# Fitting a minibinder to a bacterial DUF4242 protein

The surface this binder covers on a bacterial DUF4242 domain-containing protein has three parts: a loop, the strands beside it and a neighboring helical stretch. In the 93-residue starting design, helix 2 lies mainly along the loop, while helix 3 reaches across the strands to the helical stretch.

Target sequence: MAKPIYKVWFMNYKDPWYKLTTEEQNKLQKQVEESEKQVGGEYVMVCMSATEEWLAWGVVKYPDFESAQKHAENLFRMNWFDYVESKTYLGTEMPQA

Starting binder: GRRERRAAARKARAFFGEHRAEVRLAIQAVALRLRTRSPEQLHNELREVFKWWGLDTPDEQAAALRLMIEELRRADPEFFRDLIAYLERKLRQ

The predicted pose of the binder on its target:
Amino acid sequence: MAKPIYKVWFMNYKDPWYKLTTEEQNKLQKQVEESEKQVGGEYVMVCMSATEEWLAWGVVKYPDFESAQKHAENLFRMNWFDYVESKTYLGTEMPQA
Amino acid sequence: GRRERRAAARKARAFFGEHRAEVRLAIQAVALRLRTRSPEQLHNELREVFKWWGLDTPDEQAAALRLMIEELRRADPEFFRDLIAYLERKLRQ
């Protein structure tokens, strides 16, 4: 069984996001959520951030690395990063004794 | 109308009263981000935060903004002075 992959993400909306209508914003957000579901991604948490740099951060658990990669590919295809600045970290849970 | 505005005000007051941790974290986020964000950017970000809280209609947004201004003034009126003035002006528009 493949080992789960955890993604920690941090984000801000860019100026182009704020130029979108509410309908357009909701459509993009729905597409992101549908992509997470499609690849088997599980939202572990989504948090409002109290940092200088980021508006929000969260953790997604993927069943394997390919699933995380597929979601990233979906985000690029939808031009998500024209609207969202983000930083992401991938890792596996450390083995426990 | 008046009924819709009253319902929005009640909803916003309920959230601000019942979710103190979220409200305090939002105030802290604003404080930390004042160093790098304009008042317009902070207003945009607050609108997203209110949307995340389920306060997303125009009336709910206006009610939430009024409450947030009160929170900012209570927390530190001098530190948030320019932001509060900007937000009050946007409420009047």

All structures and binding effects here are computed estimates, untested by experiment. Each variant is made from the running best and compared with it.

## The loop and the helical stretch

If A29T goes ahead, the running best is predicted to remain the better binder. The binder's A29, on helix 2, rests against target A50. Threonine instead hydrogen-bonds to the backbone of target S49, while binder Q28 and L32 lose packing on the loop. A branched side chain may be too bulky here.

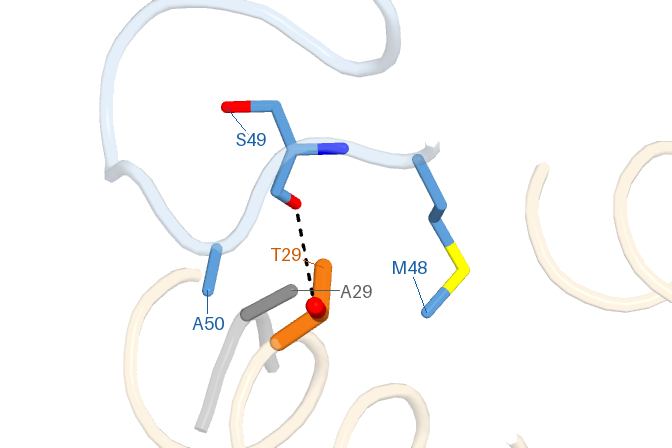
A29T beside target M48, S49 and A50, with the old side chain gray, the new one orange and target residues blue. Dashes in these pictures mark polar contacts in a single prediction; a bond that most other predictions lack is treated as absent in the text.

The prediction for E48W is a probable impairment. On binder helix 3, E48 lies against target Y13 and Y18 and hydrogen-bonds to W17. Tryptophan only grazes target Y13 and Q29, and contacts rearrange across both binder helices, suggesting that the ring fits poorly.

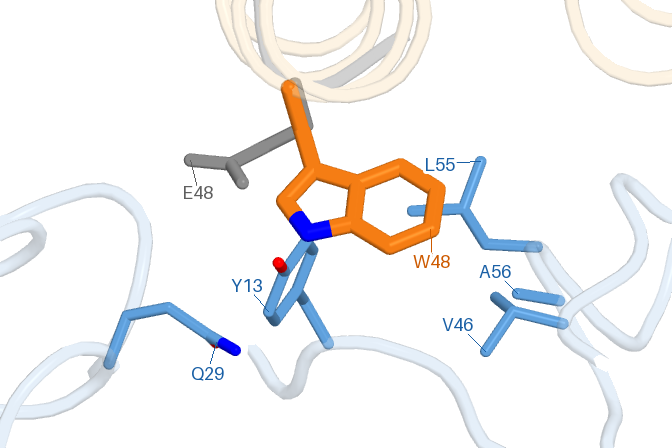
E48W near target Y13, Q29 and L55, with the old binder laid onto the new pose.

Taken together, A26E/N44D appears to strongly disfavor binding in the model. Binder A26 originally touches target M48, and binder N44 touches target Y18. Placing negative charges against those side chains could be costly, but the variant has no reliable pose, and neither mutation can be singled out.

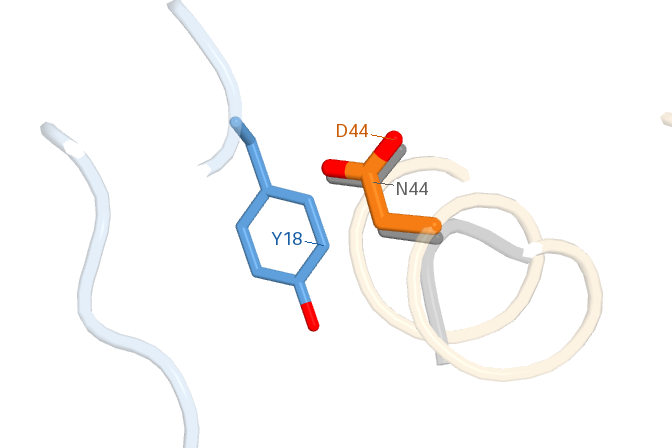
N44D beside target Y18.

With E48Q, the running best is expected to be outperformed. Glutamine keeps the contact with target Y13 and the hydrogen bond to W17, though not the packing on Y18, and binder W52 now reaches Y13 too. A neutral amide probably suits these aromatic surroundings better than a charge of similar shape. E48Q is carried forward.

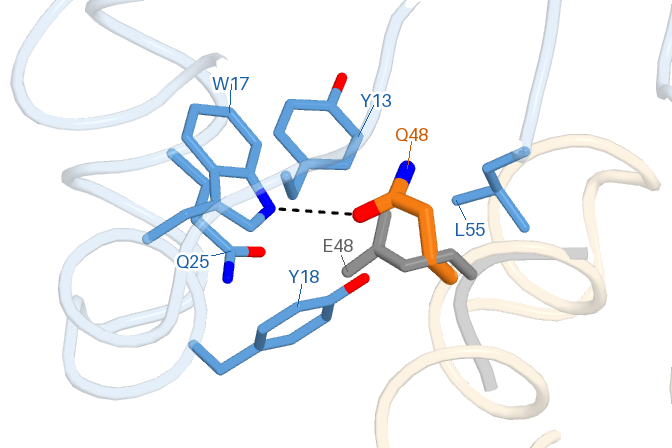
E48Q among target Y13, W17 and Y18.

## Around the target's N12 and E52

R33A/R47L comes out of the model as a probable major impairment. The binder's R33, on helix 2, hydrogen-bonds to target N12 and the backbone of E52 and E53, whereas its R47 only brushes target Y18. Neither replacement holds a contact. Losing R33's bonds is the likelier cause, although the pair cannot prove it.

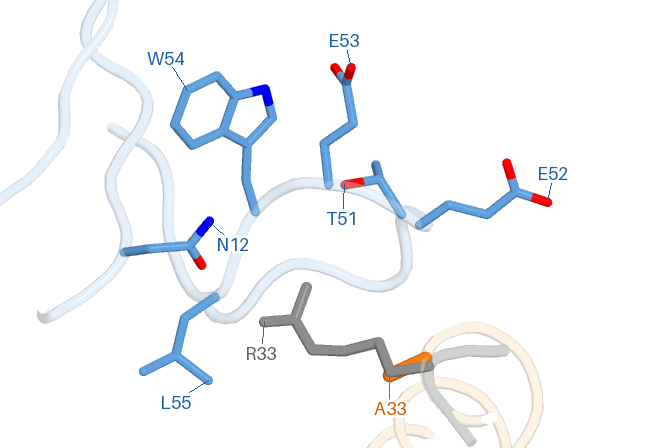
R33A beside target N12, E52 and E53.

On its own, R33Y appears to weigh heavily against predicted binding. Tyrosine lies against target T51 and E52 and bonds to the backbone of T51 and W54, but the link to N12 disappears, as does binder E45's packing on target L55. One hydroxyl seems a poor substitute for arginine's charged fan of hydrogen-bond donors.

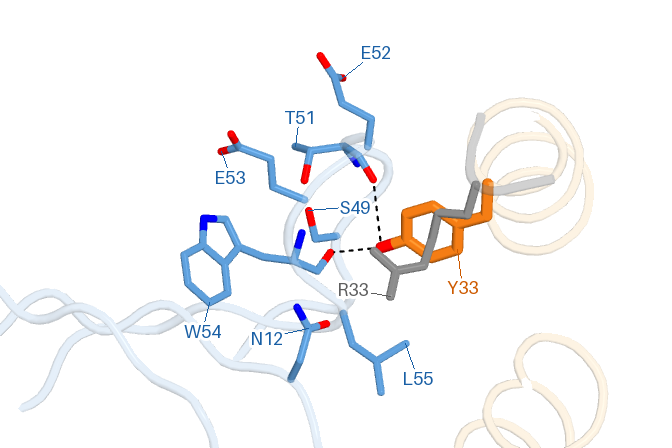
R33Y among target N12, T51, E52 and W54.

If R35L goes ahead, the running best should be about matched in predicted binding. Binder R35 forms a salt bridge with target E52, and leucine makes no lasting contact. The bridge may be worth little, as is common when water competes for both charges. R35 stays.

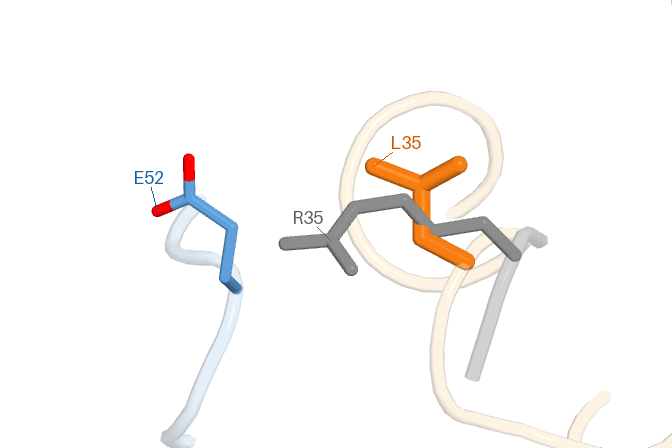
R35L near target E52.

## Between the strands and the loop

For W52V, the forecast is a large impairment. The binder's W52, on helix 3, spreads across target Y13, L55 and A56, while valine touches only target M48. It is hydrophobic, but probably too small to cover the same strand surface.

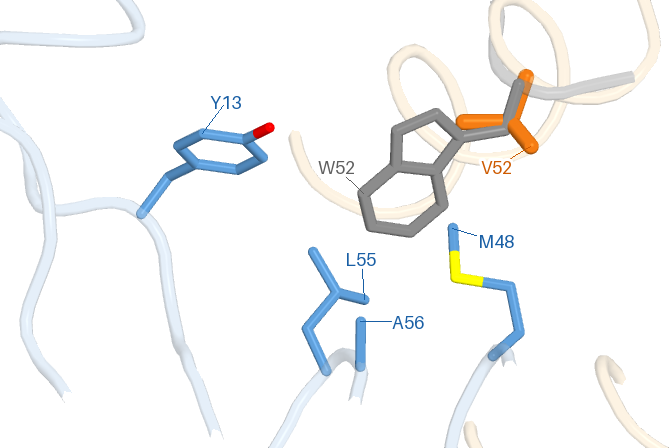
W52V near target Y13, M48, L55 and A56.

Taken alone, R33V appears to disfavor binding in the model. Valine still touches target E52, but its side chain cannot hydrogen-bond to N12 or the loop. Binder R37 picks up a bond to that E52's backbone, apparently too little to compensate, and binder R35 loses its salt bridge.

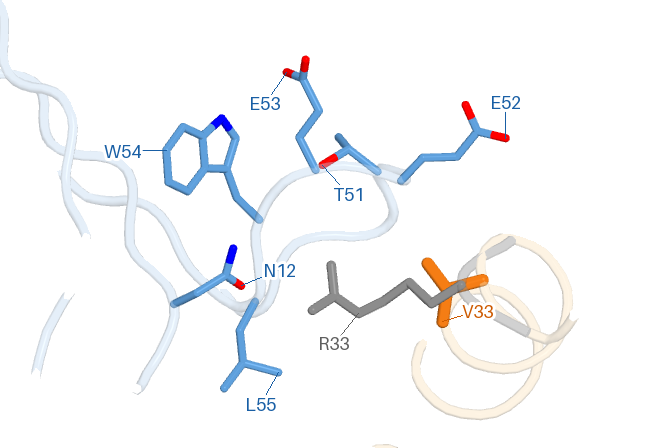
R33V beside target N12, E52 and E53.

With L32V/T36V, the running best is predicted to be surpassed. On binder helix 2, V32 keeps leucine's contacts with target T51 and E52, and V36 settles against that glutamate, which threonine only skimmed. Binder R33 adds a bond to the backbone of target W54. Compact nonpolar side chains may seat the helix better, though the credit belongs to the pair. Both are carried forward.

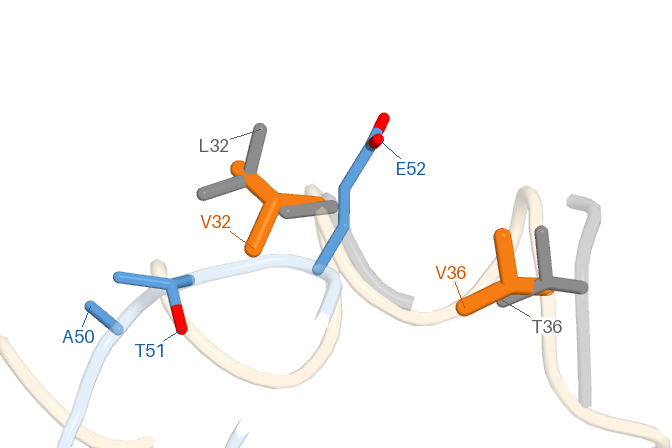
L32V/T36V along target A50, T51 and E52.

W52R is modeled as a probable severe impairment. The binder's broad ring on target Y13, L55 and A56 gives way to glancing contacts with M11, Y13, V46 and A56. Arginine is long, but its charge and flexibility seem ill suited to this largely nonpolar patch.

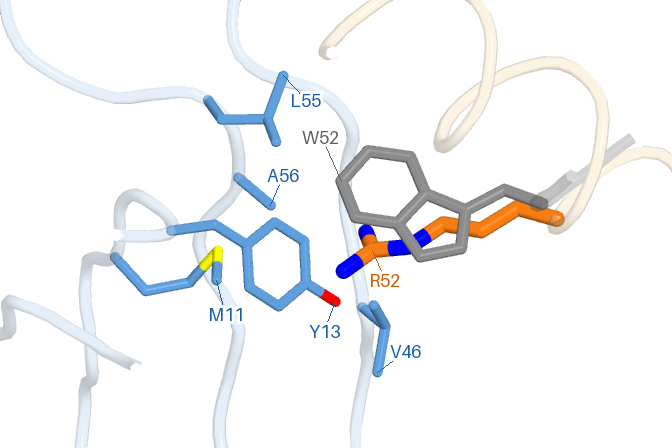
W52R among target Y13, V46, L55 and A56.

As a pair, R33K/Q48S appears to reduce predicted binding. Lysine keeps the bond to target W54's backbone but loses those to N12, T51 and E52. Serine still touches target Y13 but no longer bonds to W17. Both shorter side chains give up hydrogen bonds, so either could be responsible.

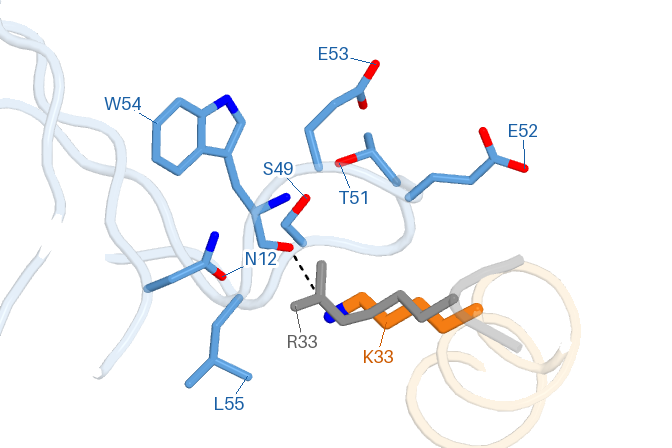
R33K beside target N12, T51, E52 and W54.

If L25F goes ahead, the running best is expected to be outdone. On binder helix 2, leucine covers target M48 and A50, and phenylalanine extends that to S49. Binder V32 gains target A50, while binder Q28 and R33 shed some packing. The flat ring plausibly covers the start of the loop more fully. L25F is carried forward.

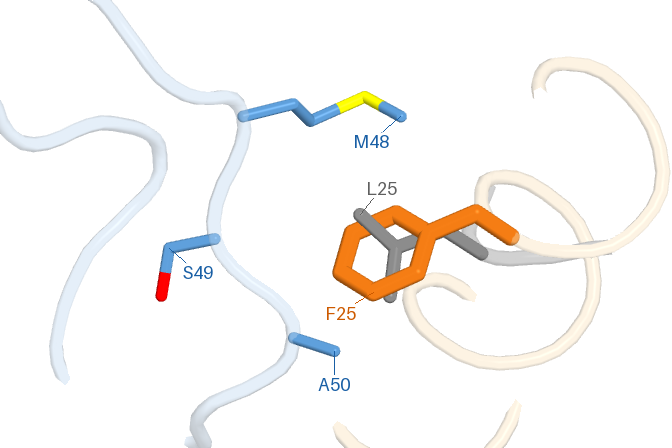
L25F against target M48, S49 and A50.

## Along both binder helices

The computed verdict on R35Y is a probable impairment. The salt bridge to target E52 goes, tyrosine finds no steady partner, and binder V32 slips off target A50. Since leucine drops the same bridge without a clear penalty, its loss alone does not explain the result.

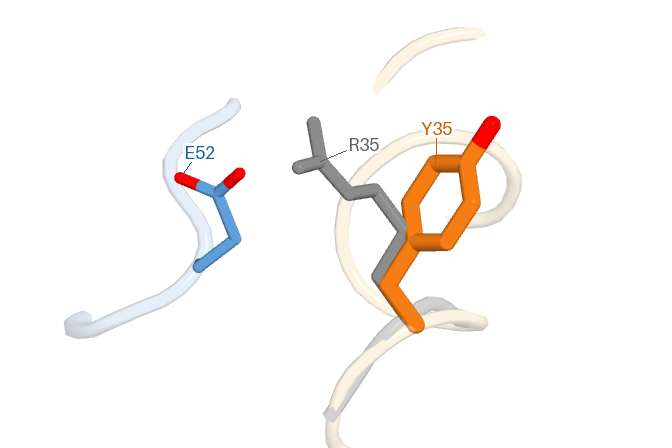
R35Y near target E52.

Together, V36H/K51Y appears to strongly disfavor binding in the model. Histidine keeps valine's packing on target E52 and adds a hydrogen bond. On binder helix 3, tyrosine trades lysine's bonds to target Q25 and N26 for contacts with target Q29 and E33, and binder Q48 loses its bond to target W17. The new contacts may come at the price of a shifted pose, with the blame unresolved.

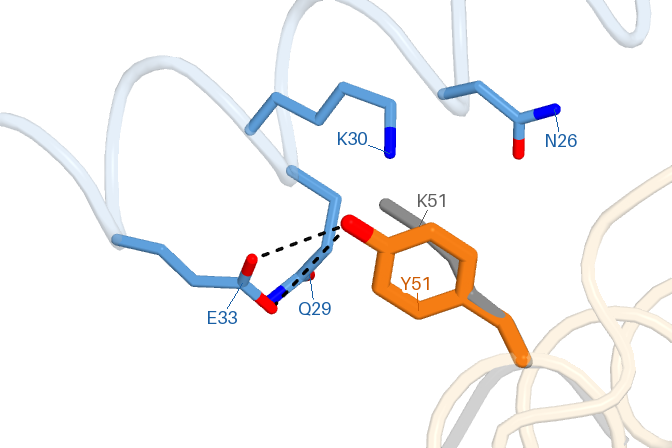
K51Y near target N26, Q29 and E33, with the old binder laid onto the new pose.

Against W52A, the running best is predicted to stay the better binder. Alanine abandons tryptophan's packing on target L55 and A56, again leaving that patch without its ring. Binder A26 and W53 move onto target M48, and binder Q48 onto target Y18, which may soften the loss.

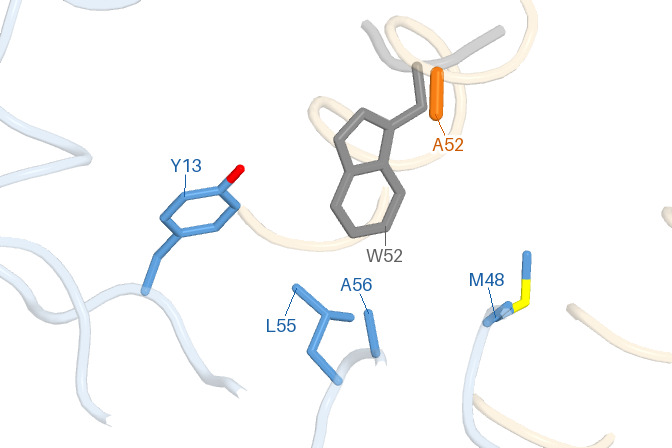
W52A near target M48, L55 and A56.

F25M/K51R is a probable impairment by prediction. Methionine touches target M48 and A50 but, like leucine, misses S49. Arginine retains lysine's bonds to target Q25 and N26 and adds packing on that glutamine. This points tentatively to the lost ring, though neither mutation is tried alone.

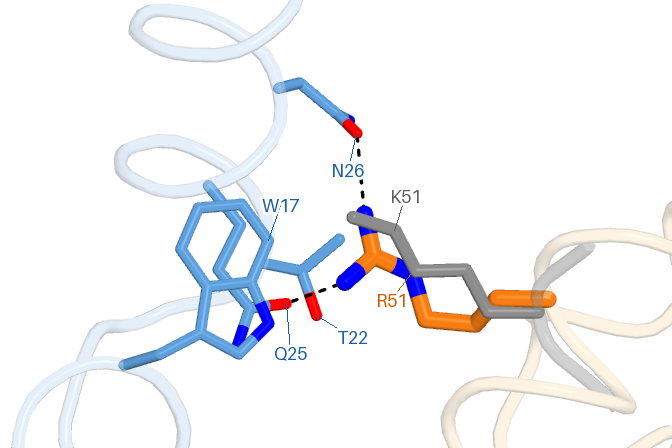
K51R beside target Q25 and N26.

## The whole interface

The best design overall carries L25F/L32V/T36V/E48Q. It is predicted to bind far better than the start, with a confidently modeled interface.

Final binder: GRRERRAAARKARAFFGEHRAEVRFAIQAVAVRLRVRSPEQLHNELRQVFKWWGLDTPDEQAAALRLMIEELRRADPEFFRDLIAYLERKLRQ

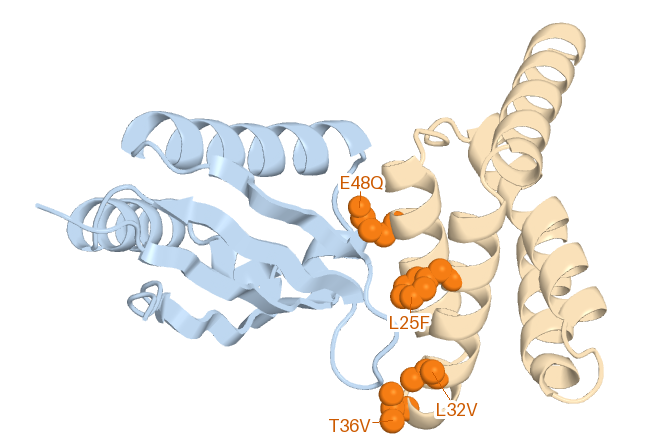
The final complex, with the target pale blue, the binder pale orange and the side chains that differ from the start as orange spheres.

Along the target's loop, the predictions favor phenylalanine at binder position 25 over target M48 to A50, a small alanine at 29, and valines together at 32 and 36. Binder position 33 does best with arginine, which bonds to both target N12 and the loop backbone. The salt bridge from binder R35 looks optional, although tyrosine is a poor replacement.

On helix 3, they favor tryptophan at binder position 52 over target L55 and A56, and a neutral glutamine at 48 that reaches target W17. Binder K51 supplies bonds to target Q25 and N26, but its value is never isolated.

The predictions argue against shrinking or charging binder W52, replacing binder R33, adding bulk at 29 or 48, and introducing acids at 26 and 44 together. New hydrogen bonds are no guarantee of a predicted gain, especially when existing contacts are lost along the way.